Student: Which surface of the target, a KTSC domain-containing protein from Comamonadaceae, does this antibody Fv cover?

Tutor: A patch of loops and neighbouring strands, flanked by helices, where aromatic side chains lie among glutamates and basic residues. All structures and binding effects here are computed, so experiments might tell a different story.

Student: The target sequence is MHYDKSLHRDHVKSEAVRSIGYDEREWVLQVRFNNGKLYNYFRVPPHEFHALRGAESIGAYLNREIKPYYEYEEAETEASGG

The starting binder is VH: EVQLVESGGGLIQPGGSLRLSCVVSGFTISNSDMSWIRQAPGKGLEWVSVIAPGGGIAYADSVKGRFTISRDSSQNTLYLQMNSLRAEDTAVYYCARMSRKSAAWGQGTLVTVSS VL: DIQMTQSPSPLSASVGDRVTITCQASQDINKFLNWYQQKPGKAPKLLIHDASSLQAGVPSRFSGSGSGTDFTFTISSLQPEDIATYYCQQRFPRKYTFGGGTKVEIK

Here is the predicted structure of the unmutated complex.
Amino acid sequence: MHYDKSLHRDHVKSEAVRSIGYDEREWVLQVRFNNGKLYNYFRVPPHEFHALRGAESIGAYLNREIKPYYEYEEAETEASGG
Amino acid sequence: EVQLVESGGGLIQPGGSLRLSCVVSGFTISNSDMSWIRQAPGKGLEWVSVIAPGGGIAYADSVKGRFTISRDSSQNTLYLQMNSLRAEDTAVYYCARMSRKSAAWGQGTLVTVSS
Amino acid sequence: DIQMTQSPSPLSASVGDRVTITCQASQDINKFLNWYQQKPGKAPKLLIHDASSLQAGVPSRFSGSGSGTDFTFTISSLQPEDIATYYCQQRFPRKYTFGGGTKVEIK
Repeated sequence: MHYDKSLHRDHVKSEAVRSIGYDEREWVLQVRFNNGKLYNYFRVPPHEFHALRGAESIGAYLNREIKPYYEYEEAETEASGG
Repeated sequence: EVQLVESGGGLIQPGGSLRLSCVVSGFTISNSDMSWIRQAPGKGLEWVSVIAPGGGIAYADSVKGRFTISRDSSQNTLYLQMNSLRAEDTAVYYCARMSRKSAAWGQGTLVTVSS
Repeated sequence: DIQMTQSPSPLSASVGDRVTITCQASQDINKFLNWYQQKPGKAPKLLIHDASSLQAGVPSRFSGSGSGTDFTFTISSLQPEDIATYYCQQRFPRKYTFGGGTKVEIK
């Protein structure tokens, strides 16, 4: 299972998360972490993305509401895009 | 090849407890959603519970508070602890691996709850 | 919770007939709907994932379509071995829900 699109991502204020992006057609949440890793989270509905984006702590929300529940994989797409 | 083998079913009185096991092979259990699904005799499929790769758990309302899903990655085994059993819990219980593009099911184990 | 309404149930048809089963979700589930076939005494078998994508080895007479809330499963030319109960299943988000099932019988 592989999602290889590089989404537009907005930078966020977080100790763990650099940027987040969302594919509204495929329901994919893409997260760039401050350690440089890029992850895709699958079947994330729009309301969950909006809740994440509007959370007081994006890192805490991600750890509590996203990472435990959504299927995910590490992405490699930006190595080639520079 | 992917295999899922359920065990632990049997006859139990109402209010009793059983623990179901599902030993899997051909994949690492923590890499997929692992589910229990049940089917009462002559009835449709009913989802019971899931444990996701990240450790998140959900239950059907009909079993919440009475059933507990867990897994042991070192033994590649999924569990369902069933407490406070009721007659309406009588069903074949299937273990299933569910991913974005595929699903694999065991053959099921029968649980009968009767006086 | 998302409810799945499946129809018809049951369904009788002749060999060679086009069979159509519908499934309606109570809210938008994108394309994240599966179709299963279950024969008596057997575990369900996944035929179609994500509304329209056939599993490997599934005959091309089986197809699915739809997104959002309305989904259709079709057998273009019913064969005797297609006698089974068919279930839709949604996977959104953390709770799975099955339709009530459609038992397909030969007239």

Tutor: We number each chain sequentially, without an antibody numbering scheme. H: and L: mark the binder's heavy and light chains, and target residues have no prefix. Each variant is compared with the incumbent, the best design so far.

Student: What happens with L:N30L, L:K31W and L:F32W?

Tutor: The variant ranks far lower. In the starting CDR-L1, L:N30 hydrogen-bonds to the R25 backbone and touches W27, L:K31 forms a salt bridge with E26, and L:F32 rests against W27 and R43. The new side chains cannot reproduce that polar pairing, but the variant has no reliable pose, so its contacts are unknown.

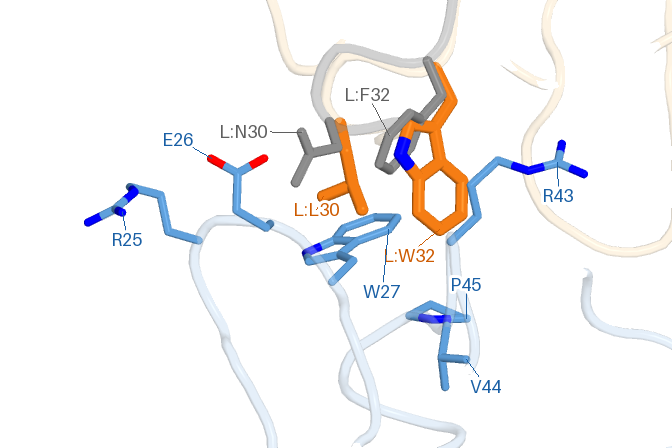
L:F32W and L:N30L are overlaid on the earlier pose near R25, W27 and R43, with old side chains gray, new ones orange and target residues blue. Dashes in these pictures mark polar contacts in a single prediction; only those that persist from model to model count as bonds in the text.

Student: And H:G54E with H:G55A, in CDR-H2?

Tutor: Predicted affinity is much lower. Both glycines only graze P68, and H:G54 also K67. No dependable pose emerges, though the loop may need glycine's small size or backbone freedom.

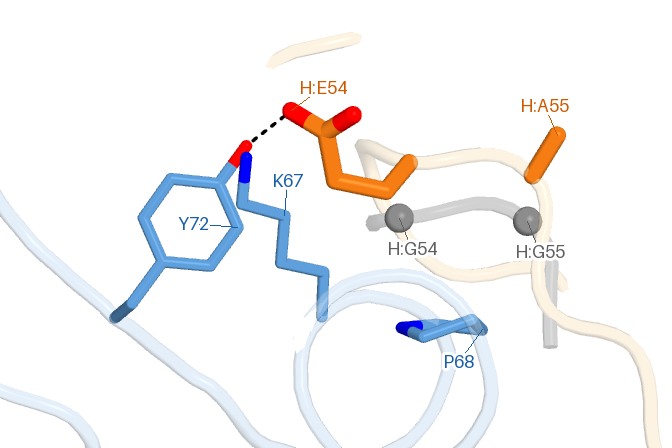
H:G54E and H:G55A are shown with K67, P68 and Y72.

Student: How about H:S99K, L:D28T and L:F32L?

Tutor: That is a far poorer predicted binder, again with uncertain placement. H:S99 in CDR-H3 only skims M1 and E71, while L:D28 and L:F32 both lean on W27. Disturbing that packing could be costly, but the swaps cannot be separated.

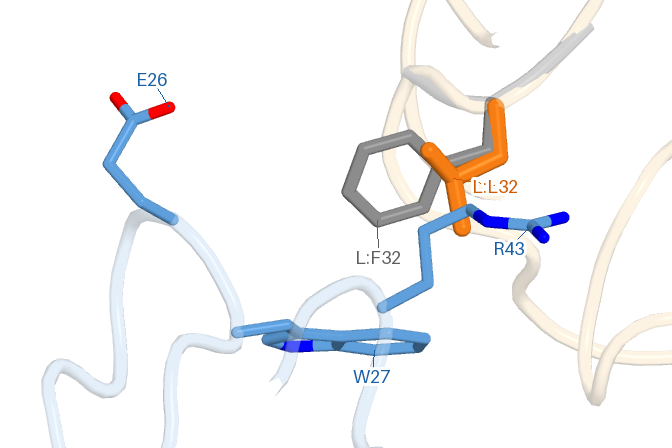
L:F32L is overlaid on the earlier pose beside E26, W27 and R43.

Student: Suppose we make H:R100Y and L:N30W.

Tutor: It comes out far behind in the prediction. Tyrosine keeps the arginine's F42 contact and backbone hydrogen bond to E71, but loses M1. Tryptophan still meets W27 but gives up the hydrogen bond to R25, and L:D28 leaves W27. A new contact between H:P53 and Y72 apparently does not compensate.

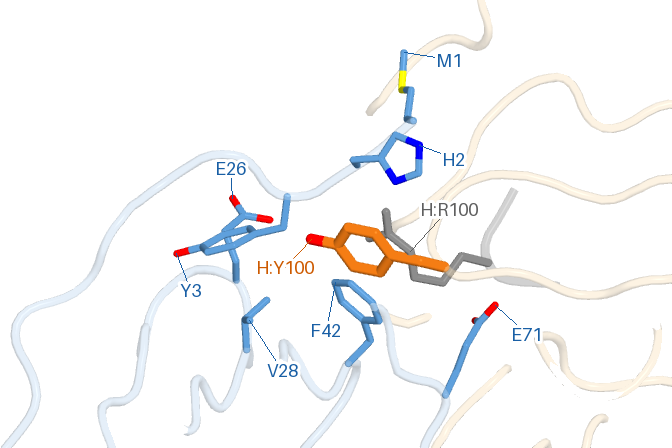
H:R100Y is shown with M1, F42 and E71.

Student: What do H:P53A and H:S99N do?

Tutor: They are expected to enhance affinity, and this variant becomes the incumbent. The contacts do not explain why. Neither residue at H:53 touches the target steadily, and H:N99 merely brushes E71. R43 even loses its salt bridge with H:D33 and its hydrogen bond to the L:R91 backbone. A change in loop shape is one possibility.

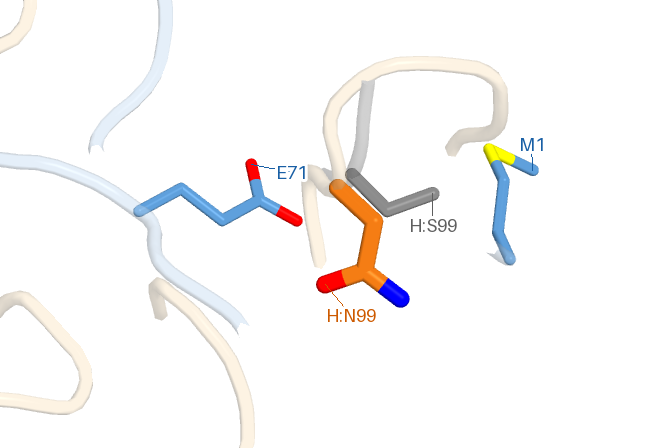
H:S99N is shown with M1 and E71.

Student: On that background, what about H:G54E and L:R94L?

Tutor: It ranks much lower. L:R94 in CDR-L3 forms salt bridges with the helical glutamates E48 and E65, hydrogen-bonds to the E65 backbone and lies against Y69. Leucine retains only Y69. H:E54 reaches P68 and Y72, but H:A52 loses Y69, and H:R100 comes near the like-charged R43. The lost charge pairing is a plausible cause, though either swap could contribute.

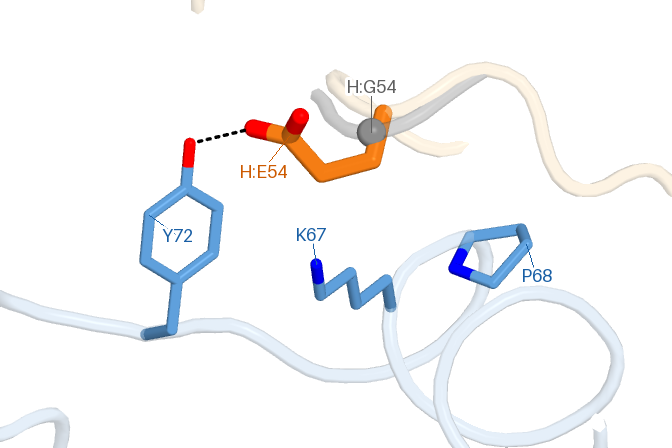
H:G54E is shown with K67, P68 and Y72.

Student: And H:K101F, L:N30Y and L:F32L together?

Tutor: Predicted affinity falls sharply, and no trustworthy pose remains. The swaps replace the lysine touching M1, the asparagine bonded to R25 and the ring against W27 and R43. Any of these could matter.

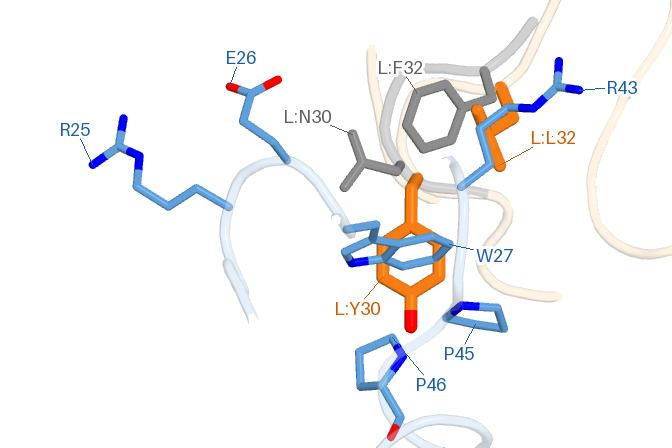
L:N30Y and L:F32L are overlaid on the earlier pose near R25, W27 and R43.

Student: What about L:R91G alone?

Tutor: It is a better predicted binder and takes over as incumbent. L:R91 presses against R43, placing positive charges close together. Glycine removes that pairing and hydrogen-bonds to R43 through its backbone. Meanwhile, H:R100 gains salt bridges with E71 and E73, and H:K101 a hydrogen bond to the M1 backbone. Relieving repulsion and crowding probably lets the neighbouring loop settle better.

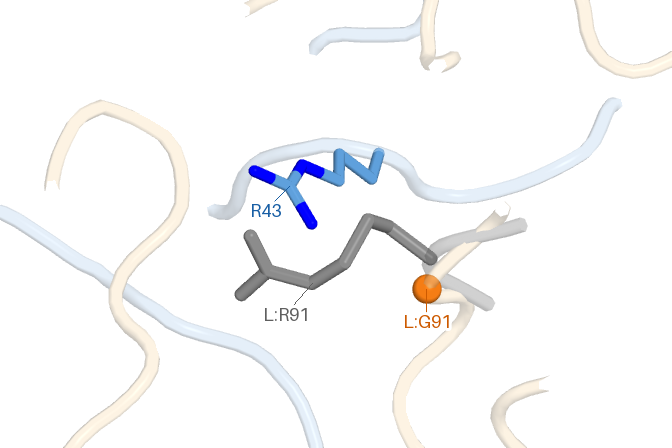
L:R91G is shown with R43.

Student: How do H:G56F, L:F32W and L:P93Y fare?

Tutor: They are expected to reduce affinity greatly. H:F56 touches P68 and Y69 but lacks the glycine's backbone-to-backbone hydrogen bond with P68. L:W32 keeps W27 and R43, while L:Y93 keeps Y70 but loses Y69. L:R94 gains contacts with P68 and Y70 at the expense of its E48 salt bridge, and H:R100 loses E73. The added bulk seems to displace polar interactions.

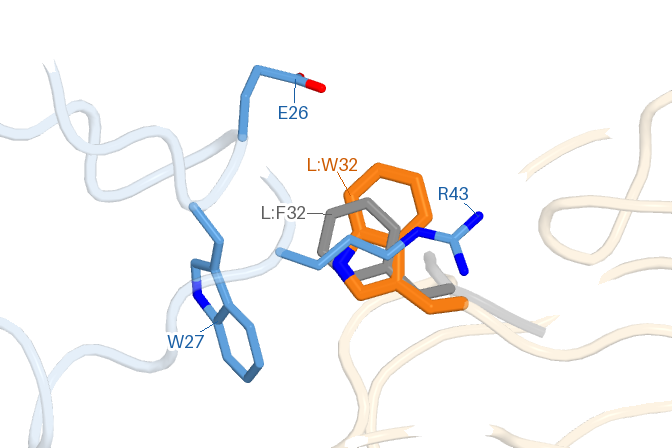
L:F32W is shown with E26, W27 and R43.

Student: What does L:R94P do by itself?

Tutor: The variant comes out behind in the prediction. Proline stays against Y69 but abandons E48 and E65. L:P93 picks up R43, while the hydrogen bonds from H:R100 to R43 and H:K101 to M1 disappear. This suggests that the acidic patch favors a positive partner, although proline may also distort the loop.

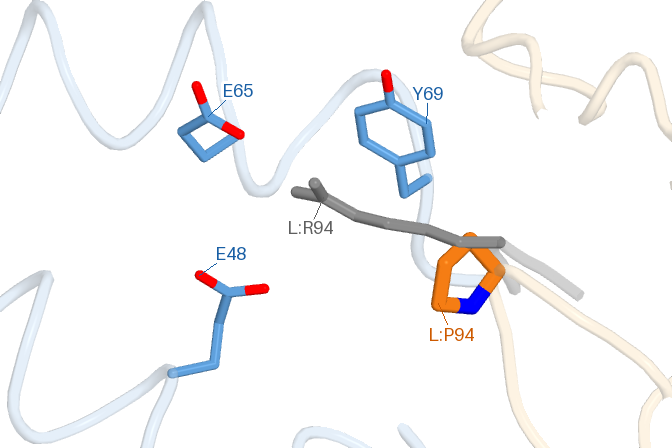
L:R94P is shown with E48, E65 and Y69.

Student: And H:K101E with L:F32Y?

Tutor: Predicted affinity is about the same, so the incumbent stays. H:E101 still hydrogen-bonds to the M1 backbone despite the reversed charge. L:Y32 preserves the ring contacts with W27 and R43 and adds a hydrogen bond to the E26 backbone, with no net benefit for the pair.

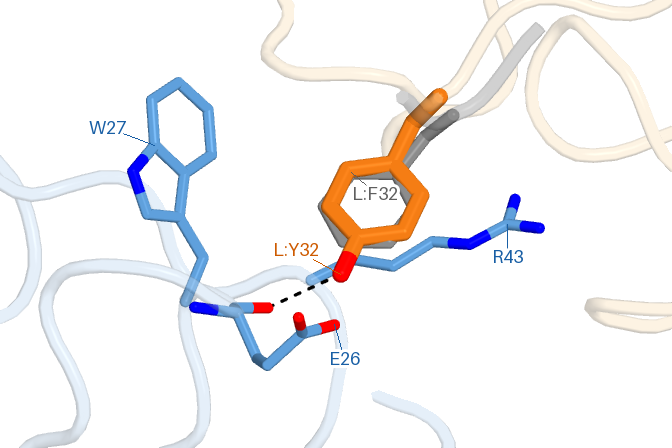
L:F32Y is shown with E26, W27 and R43.

Student: What about H:G55Y, H:R100E and L:R94K?

Tutor: It ranks about level, and the incumbent is kept. H:E100 gives up F42 and the salt bridges with E71 and E73, and sits near the like-charged E71, but it forms a salt bridge with R43. With both charges nearby, this position can apparently switch partners. L:K94 preserves the arginine's contacts, and H:Y55, like glycine, hardly meets P68. Elsewhere, the H:I57 backbone bonds to Y69, while H:K101 loses its bond to M1 and L:D28 leaves W27. Gains and losses may cancel.

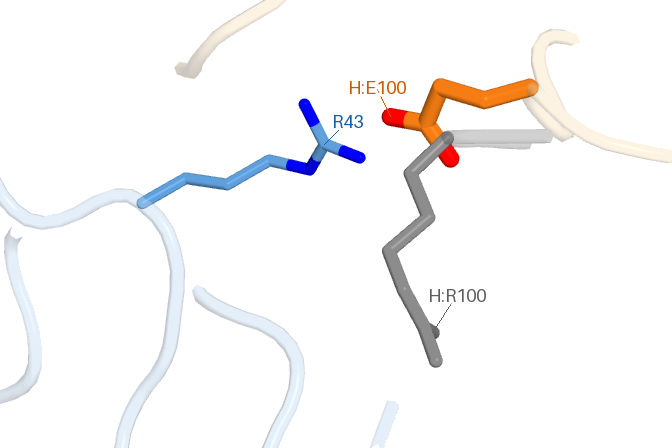
H:R100E is shown with R43, the old binder overlaid on the new pose.

Student: How does L:F32Q do alone?

Tutor: It is a much poorer predicted binder. Glutamine still touches W27 and R43 and even hydrogen-bonds to R43, but the L:D28 contact with W27 and the H:K101 bond to M1 vanish. A flexible amide probably cannot replace a flat ring against tryptophan and arginine.

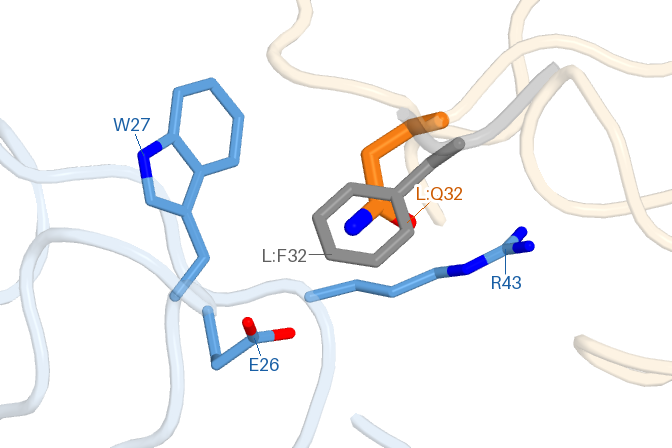
L:F32Q is shown with E26, W27 and R43.

Student: And H:G54Y?

Tutor: Predicted affinity is lower. Tyrosine nestles against P68 and Y72, where glycine makes little contact, yet H:K101 loses its bond to M1. Glutamate reaches the same residues in another losing variant, so a side chain here may strain the loop or shift the binder.

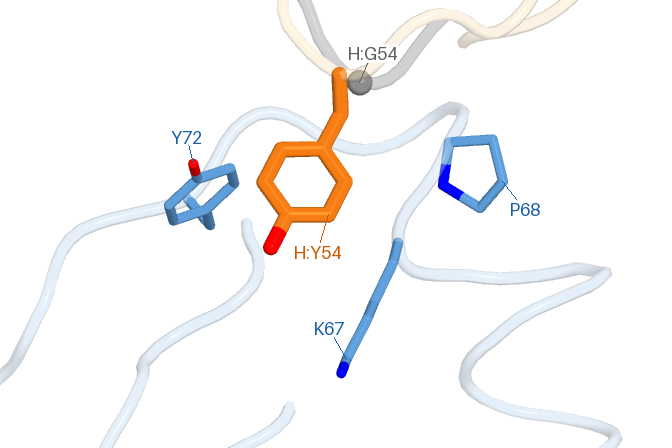
H:G54Y is shown with K67, P68 and Y72.

Student: What comes of H:I29V, H:M98Q and L:F92L?

Tutor: This variant comes out ahead in the prediction and becomes the incumbent. H:29 in CDR-H1 and H:98 in CDR-H3 have no lasting target contact before or after. L:L92 keeps W27 and R43 but releases P45. L:P93 gains R43, H:R100 loses its backbone bond to R43, and H:D33 is no longer close to the like-charged E71. Less repulsion or a better loop fit might help, but no single swap can take the credit.

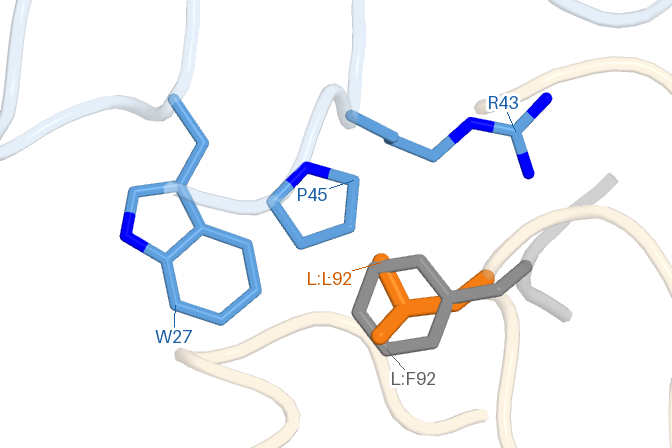
L:F92L is shown with W27, R43 and P45.

Student: And H:N99H?

Tutor: Predicted affinity is essentially unchanged, so the swap is not kept. Histidine lies against E71 and hydrogen-bonds to it, where asparagine only brushes it. H:R100 adds bonds to M1 and R43, and H:K101 rests against M1, while L:P93 loses R43. More contacts need not mean a better prediction.

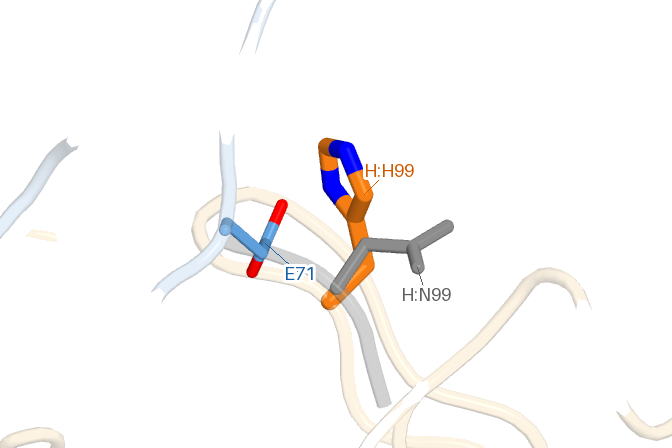
H:N99H is shown with E71.

Student: Which design is best overall?

Tutor: The one carrying H:I29V, H:P53A, H:M98Q, H:S99N, L:R91G and L:F92L. It ranks far higher than the start and has a confidently predicted interface.

Its sequence is VH: EVQLVESGGGLIQPGGSLRLSCVVSGFTVSNSDMSWIRQAPGKGLEWVSVIAAGGGIAYADSVKGRFTISRDSSQNTLYLQMNSLRAEDTAVYYCARQNRKSAAWGQGTLVTVSS VL: DIQMTQSPSPLSASVGDRVTITCQASQDINKFLNWYQQKPGKAPKLLIHDASSLQAGVPSRFSGSGSGTDFTFTISSLQPEDIATYYCQQGLPRKYTFGGGTKVEIK

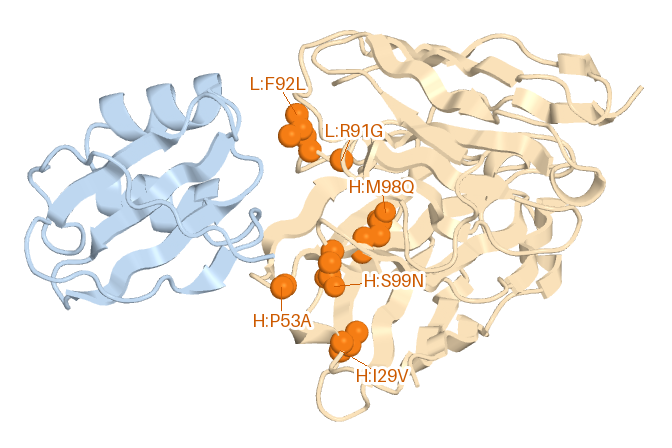
The whole final complex is shown with the target pale blue, the binder pale orange and side chains that differ from the start as orange spheres.

Student: So what does this target want from a binder?

Tutor: The predictions favor an aromatic ring at L:32 against W27 and R43, either phenylalanine or apparently tyrosine, with leucine beside it at L:92. They favor glycine over arginine at L:91, next to R43, and a positive side chain at L:94 facing E48 and E65. H:R100 pairs with E71 and E73, although glutamate pairing with R43 is tolerated in combination.

They also support keeping H:G54 and H:G56 beside P68, and the polar L:N30 and L:K31 beside R25 and E26, though of these only H:54 is changed in isolation. Avoid crowding R43 with positive charge from L:91, removing the ring at L:32 or the charge at L:94, and adding bulk at the expense of existing hydrogen bonds and salt bridges.